Researcher: The target is a thiol:disulfide interchange protein: MLKSAIKRFSQLLVLMMVSTLALAAESYQEGTHYIRLSKPVPVSVPGKIEVAELFWYGCPHCFEFEPYVESWSKNLPDDVNFERVPATFSKLWQTHAGAFYAAAALGIGDKLHGDFFNRIHRNNEKLADVDSLAKFFANYGVTEDEAKKALKSFGVKSRVQQAGARIRGYQALGVPGLVINGKYRIDTGMAGSWTNMLKIAEYLVEQERNAVK

The starting nanobody, numbered sequentially along its chain, is: QVQLVESGGGLVQPGGSLRLSCAASGFSFSDSFVFSMGWFRQAPGQGLEAVAAIEGFGGKTYYADSVKGRFTISRDNSKNTLYLQMNSLRAEDTAVYYCAAQGYDMDEPGGAKYYWGQGTLVTVSS

Backbone model:
Amino acid sequence: MLKSAIKRFSQLLVLMMVSTLALAAESYQEGTHYIRLSKPVPVSVPGKIEVAELFWYGCPHCFEFEPYVESWSKNLPDDVNFERVPATFSKLWQTHAGAFYAAAALGIGDKLHGDFFNRIHRNNEKLADVDSLAKFFANYGVTEDEAKKALKSFGVKSRVQQAGARIRGYQALGVPGLVINGKYRIDTGMAGSWTNMLKIAEYLVEQERNAVK
Amino acid sequence: QVQLVESGGGLVQPGGSLRLSCAASGFSFSDSFVFSMGWFRQAPGQGLEAVAAIEGFGGKTYYADSVKGRFTISRDNSKNTLYLQMNSLRAEDTAVYYCAAQGYDMDEPGGAKYYWGQGTLVTVSS
């Protein structure tokens, strides 16, 4: 009787120790490393986990983050949809968001994305009007007239307005940011480094993958 | 509207301690907006001196040689407040202390903008 009670007590202590070790496993914390959005924003591709990058071509931190997120995004699993969302906090930002969508509509977006950042941050260009943007686009196999038509199109204006609504749904006040499945936002001040931005995103993607049962 | 408001200044004896606070509004220190935050000071008849800084998206800190080992910069993101703990105060630490934040300029692509508080006076005197 005494040996049985001692054995049961020892088994309970081992279970308690195992539980505490499991609680010590590495994780990222809501409110410290990321925030939960008050209302989920619908994803663009049903059935995939969405990672949205919030950016502005004029943002110095977005320029620094670009090589990290570009490299990272090329290695994402097939169940993840990566999408860039241009922020629209002012008229200038809306012009650059329009340029992003116009380049996509012309089929040149992937080619010029990095050079857009380089022209602003390395060459001190503003690219803040239709004429300068059209001349820039013309280096990528379109005419200036084709670029001007796309930049001024109702379709591009509509996409910019939709991006604005999406940024408001993300409750974002700055860039760069990552939003996971329209539920969680990662800001630079919470992450502490570019690699941590991506590690927190990977953690949240995995949490979302596991929540699908 | 971005605002920075310092507090905690006052009169203190040499060797004493003081804690300055800087409350931010119109942005969050945890947002992607801010590159760095810091404390600057201006003694009577002197130029502006950088005292301490902390990176906006990390914990990396920087100190002027004149304050290393005596001053500690920190932040509390949940209170949106920057701190400067000043220990072993000397008469030469007498100055107006300013809180500052550096973020991107919303109206200038590739630009940076500085936001300043109004300052708080620290007097170290017997």

Modeller: Every structure and every verdict on binding here comes from prediction, not measurement.

Researcher: What does Tyr104→Phe/Met106→Phe do in the binder's CDR3?

Modeller: It is predicted to impair binding, so the starting design remains the reference. Tyr104 lies against target Cys59, Trp93 and Val175 and hydrogen-bonds to Val175's backbone, while Met106 meets target Phe89 and Trp93. Losing the tyrosine hydroxyl may matter, but the variant has no reliable pose and the two effects cannot be separated.

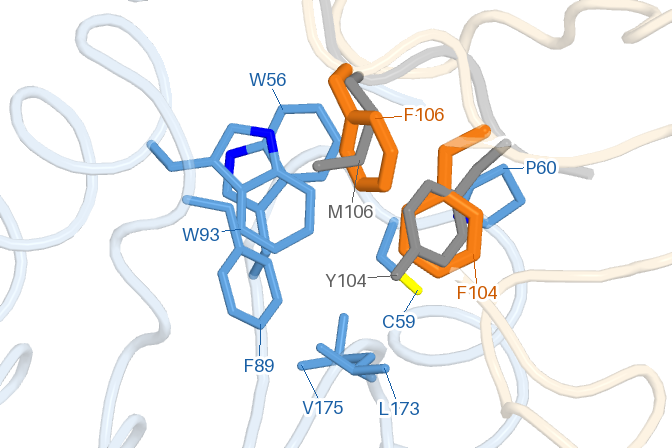
Tyr104→Phe/Met106→Phe, with old side chains gray, new ones orange, and target residues including Phe89, Trp93 and Val175 blue. Dashes in these pictures mark polar contacts in a single prediction; the text follows the consensus of the predictions, so the two can differ.

Researcher: And Ser32→Arg/Phe57→Lys, in CDR1 and CDR2?

Modeller: That pair is computed to be strongly unfavorable. Ser32 nestles among target Val175, Pro176 and Thr188, and Phe57 covers target Thr188, Gly192, Ser193 and Trp194. Long, charged side chains plausibly fit poorly at either site, though their placement is uncertain.

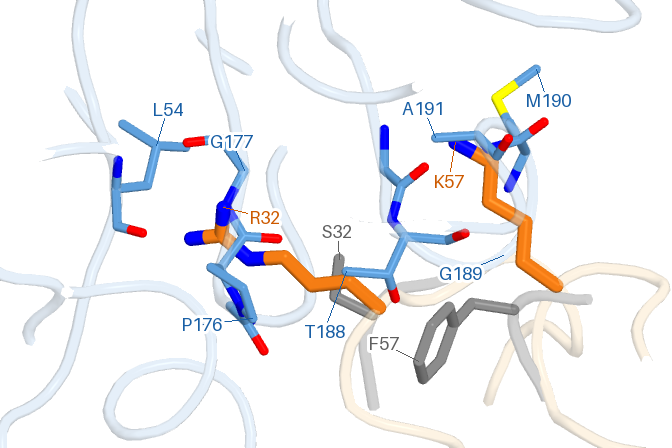
Ser32→Arg/Phe57→Lys laid onto the reference pose, with target Val175, Pro176 and Thr188.

Researcher: What about Ser30→Tyr in CDR1?

Modeller: Predicted binding is essentially unchanged, so serine stays. The hydrogen bond to target Gly189 joins two backbones and survives the swap. The ring adds contact with target Met190, without evident benefit.

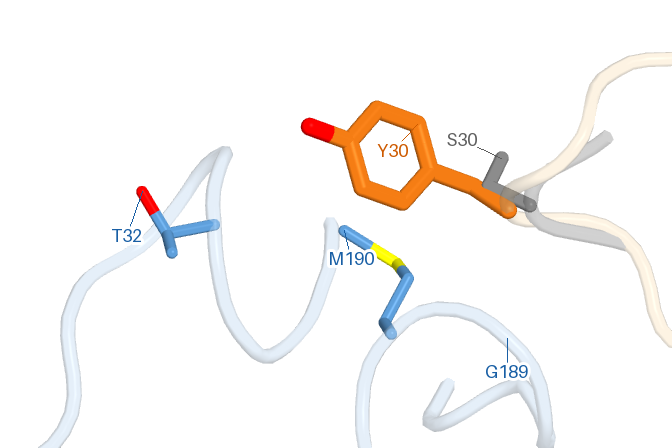
Ser30→Tyr with target Gly189 and Met190.

Researcher: How does Phe35→Glu fare in the same loop?

Modeller: It is computed to be about neutral and is not kept. Phenylalanine rests on target Pro60 and His61, whereas glutamate retains only His61. The aromatic ring appears dispensable here.

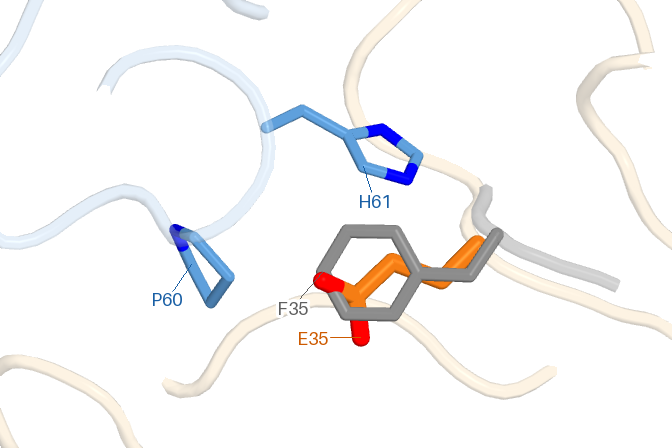
Phe35→Glu with target Pro60 and His61.

Researcher: What happens with Ser32→Phe?

Modeller: This change is predicted to impair binding. Serine hydrogen-bonds to target Thr188 and the backbone of target Pro176. The variant cannot be placed confidently, but a bulky ring probably crowds a spot so close to the target's main chain.

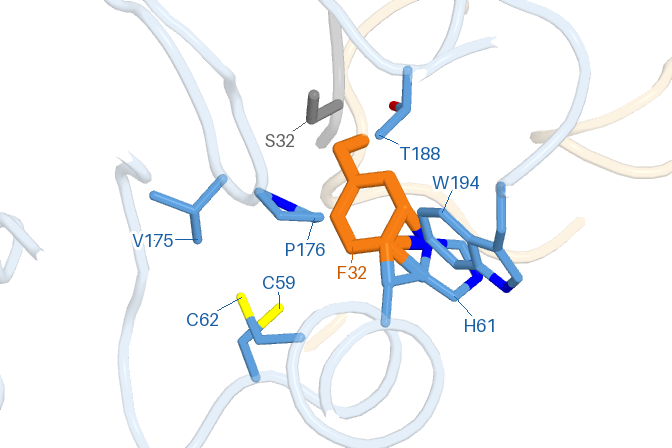
Ser32→Phe with target His61, Val175, Pro176 and Thr188.

Researcher: And Asp105→Ile in CDR3?

Modeller: It is computed to be highly unfavorable. Asp105 only grazes target Trp56, and the variant has no dependable pose, so contacts don't explain this. Aspartate might support the loop's shape.

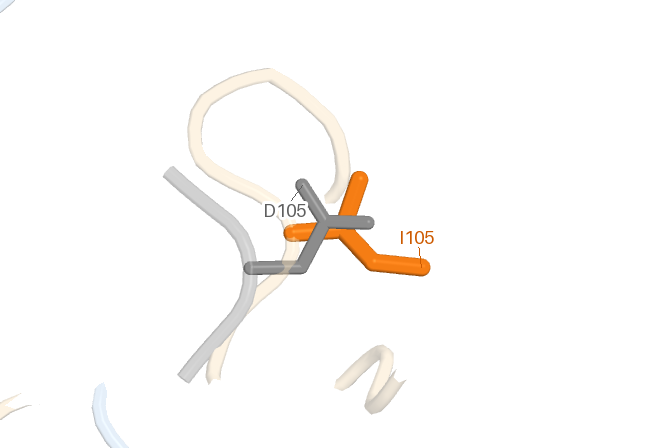
Asp105→Ile, with no target residue close enough to draw.

Researcher: Further along that loop, what does Pro109→Glu do?

Modeller: It is predicted to impair binding severely. Proline sits among target Leu92, His96, Ile120 and Lys126. Where glutamate would lie is unclear, but exchanging a rigid, nonpolar ring for a flexible, charged side chain likely costs both packing and loop shape.

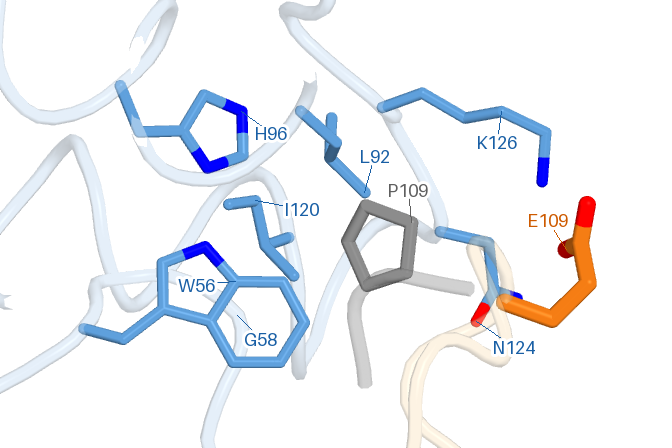
Pro109→Glu laid onto the reference pose, with target Leu92, His96, Ile120 and Lys126.

Researcher: What about Phe57→Met in CDR2?

Modeller: This step is predicted to improve binding and becomes the reference. Methionine touches the same target residues, Thr188, Gly192, Ser193 and Trp194, and binder Ser30 now also rests against target Gly189. A flexible hydrophobic chain may follow this surface better than a flat ring.

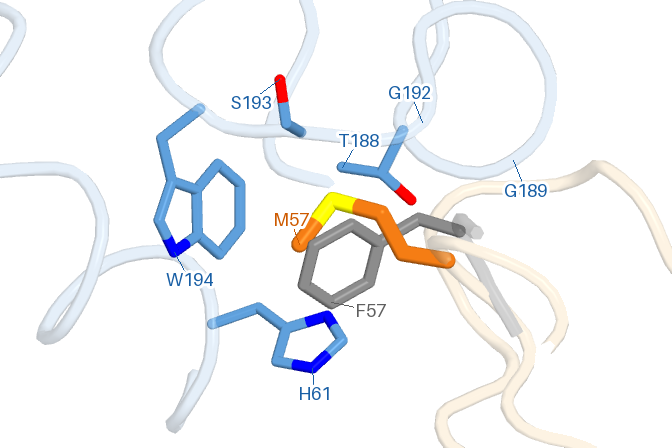
Phe57→Met with target Thr188, Gly192, Ser193 and Trp194.

Researcher: How does Phe33→Glu in CDR1 compare?

Modeller: Against the new reference, it is computed to be strongly unfavorable. Phe33 merely brushes target Gly174 and Val175, and no trustworthy pose emerges for glutamate. The contacts leave this unexplained, though the ring could help organize its own loop.

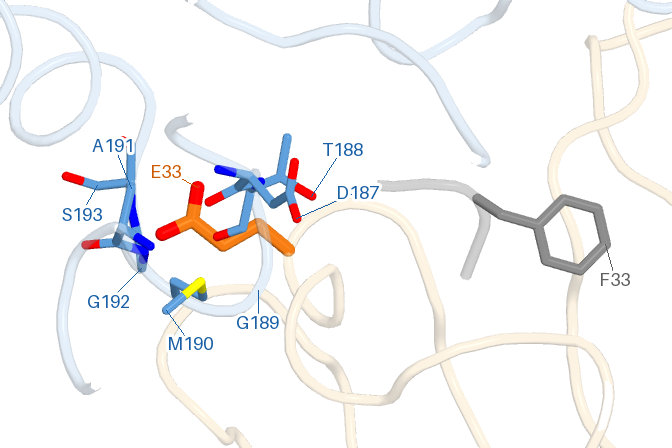
Phe33→Glu laid onto the reference pose, with target Asp187 through Ser193.

Researcher: And Phe35→Val/Tyr104→Phe?

Modeller: Together they are predicted to impair binding greatly. Val35 keeps target Pro60 but loses His61. Phe104 meets target Trp56, Cys59 and Pro60, giving up Trp93, Val175 and the hydrogen bond. Binder Ser32 also loses its links to target Val175 and the Pro176 backbone, and bonds to His61. The interface appears to shift, and neither change can be blamed alone.

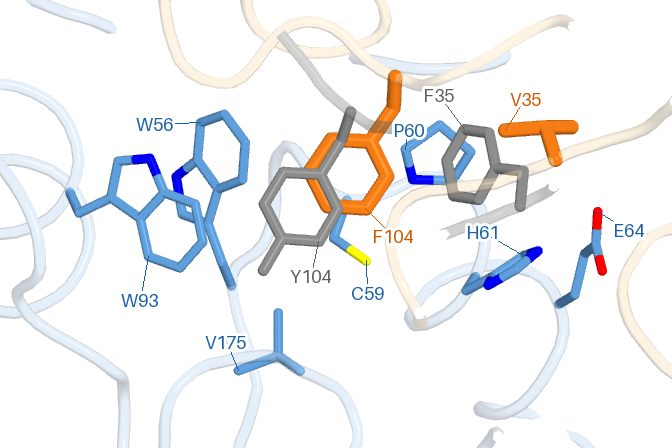
Phe35→Val/Tyr104→Phe with target Trp56, Pro60, His61, Trp93 and Val175.

Researcher: What comes of Gly58→Ile/Glu108→His, in CDR2 and CDR3?

Modeller: The combination is computed to be very unfavorable. Binder Gly58 shares a backbone hydrogen bond with target Gly192, and Glu108 forms a salt bridge with target Lys126. Isoleucine may strain the backbone, and histidine lacks the negative charge. With the pose uncertain, either could be responsible.

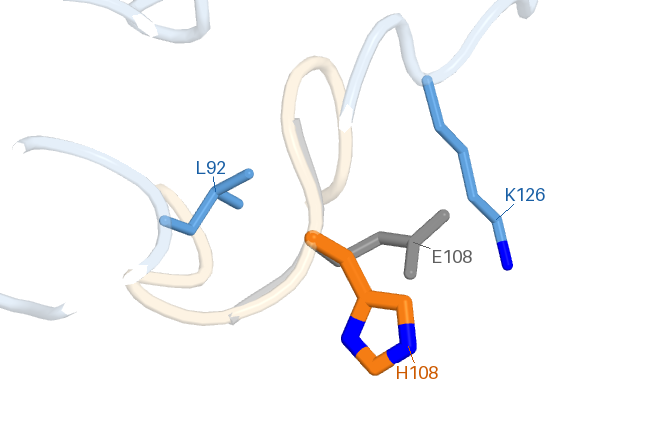
Glu108→His with target Leu92 and Lys126.

Researcher: What does Met57→Asp do?

Modeller: It is predicted to impair binding sharply. Methionine covers the target patch around Trp194, while the aspartate variant has no convincing placement. A short, charged group is probably costly to bury where phenylalanine and methionine both fit.

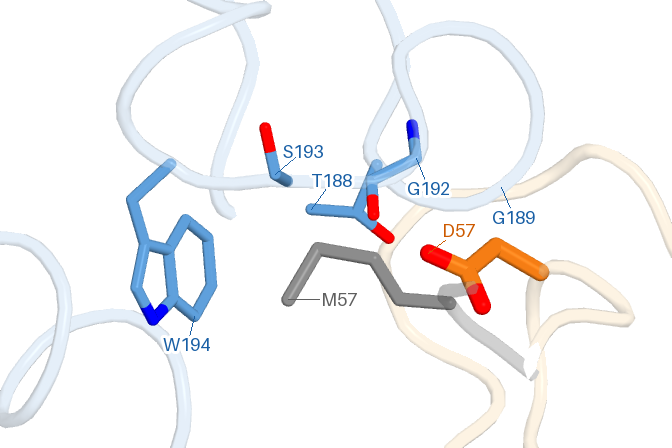
Met57→Asp laid onto the reference pose, with target Thr188, Gly192, Ser193 and Trp194.

Researcher: And Ser32→Gly?

Modeller: That change is computed to be favorable, and it joins Met57 in the reference. Serine's contacts with target Val175 and Pro176 disappear, while glycine's backbone hydrogen-bonds to target His61 and Thr188. Binder Asp31 also no longer sits near the like-charged target Asp187. Removing the side chain may let CDR1 settle with less repulsion.

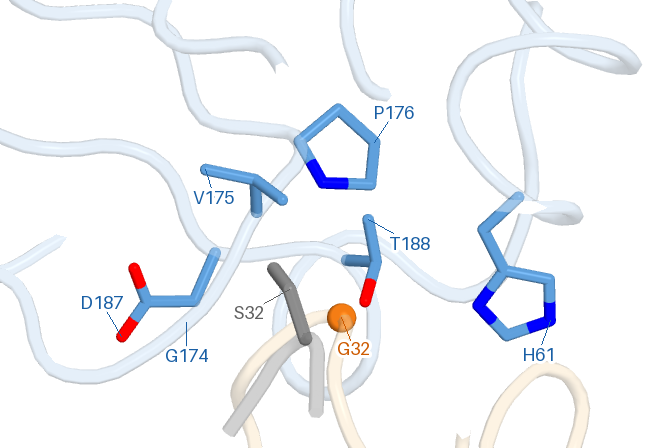
Ser32→Gly with target His61, Pro176, Asp187 and Thr188.

Researcher: How about Met106→Leu in CDR3?

Modeller: Leucine is predicted to impair binding by a wide margin. Methionine lies against target Phe89 and Trp93, with a backbone hydrogen bond to the latter. Leucine only skims target Trp56, Ser90, Leu92 and Trp93, and binder Ser30 and Pro109 lose some packing too. Its shorter, branched chain seemingly cannot reach across the aromatic pair.

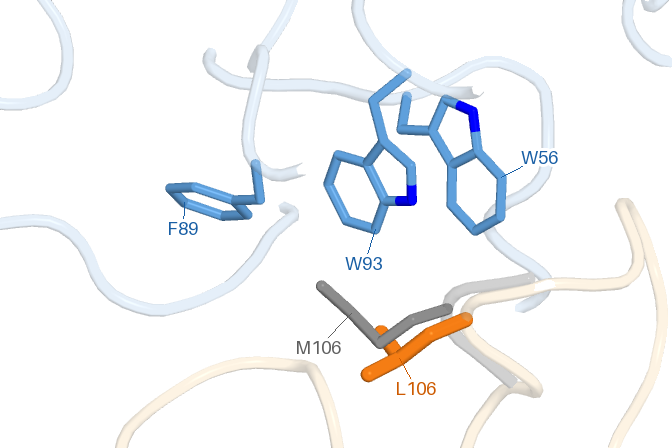
Met106→Leu with target Trp56, Phe89 and Trp93.

Researcher: What about Gln102→Lys/Gly111→Ser, also in CDR3?

Modeller: The pair is predicted to improve binding, and both enter the reference. Position 102 has no persistent target contact before or after, and 111 just brushes target Pro60 either way. Binder Tyr104 gains contact with target Trp56, suggesting an indirect effect that cannot be assigned to one change.

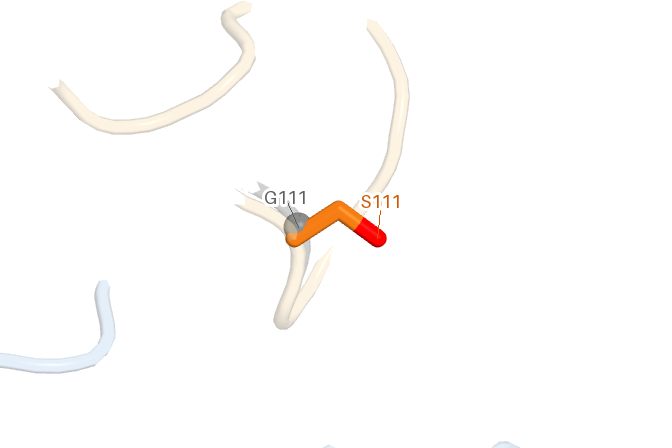
Gly111→Ser, with no target residue near enough to draw.

Researcher: And Tyr104→Ile?

Modeller: It is computed to be unfavorable, so tyrosine stays. Isoleucine keeps target Trp56, Cys59 and Trp93 but loses both packing and the hydrogen bond at Val175. Binder Asp31 and Gly32 lose their backbone hydrogen bonds to the target as well, so tyrosine may help seat CDR1.

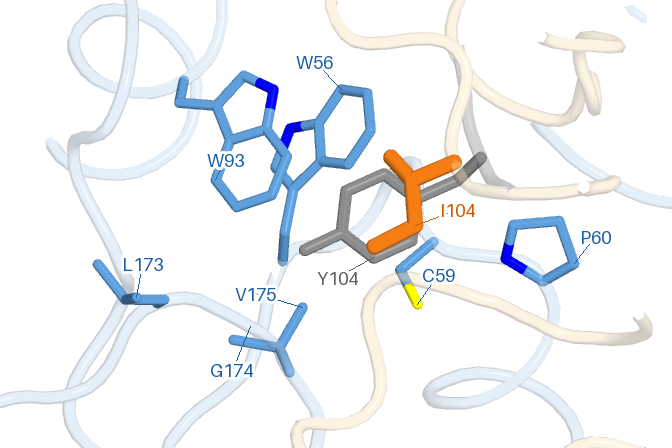
Tyr104→Ile with target Trp56, Cys59, Trp93 and Val175.

Researcher: Which design ranks highest overall?

Modeller: The one carrying Ser32→Gly/Phe57→Met/Gln102→Lys/Gly111→Ser, which has a confidently modelled interface and is predicted to bind far better than the start: QVQLVESGGGLVQPGGSLRLSCAASGFSFSDGFVFSMGWFRQAPGQGLEAVAAIEGMGGKTYYADSVKGRFTISRDNSKNTLYLQMNSLRAEDTAVYYCAAKGYDMDEPGSAKYYWGQGTLVTVSS

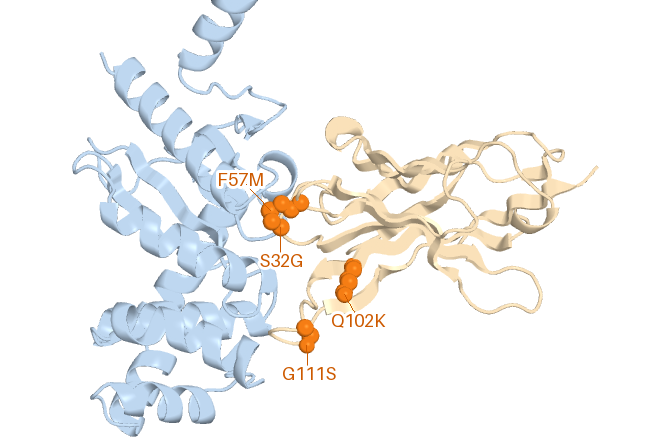
The final complex, with the target pale blue, the binder pale orange and side chains differing from the start as orange spheres.

Researcher: What does this target want from a binder?

Modeller: In CDR3, the predictions favor tyrosine at 104, combining ring packing with a hydrogen bond to target Val175, methionine at 106 against target Phe89 and Trp93, and proline at 109 beside target Leu92 and Ile120. Glu108 pairs with target Lys126, though its contribution is not isolated.

In the other loops, they favor glycine at 32 and a flexible hydrophobic side chain at 57, against target Trp194. Binder positions 30, 31, 32, 58 and 110 supply backbone hydrogen bonds, and the side chains at 30 and 35 allow some variation.

They disfavor bulk at 32, an acidic residue at 57 or 109, and branched aliphatic substitutes at 104 or 106. They also favor keeping binder Phe33 and Asp105, so light contact with the target does not make a residue safe to replace.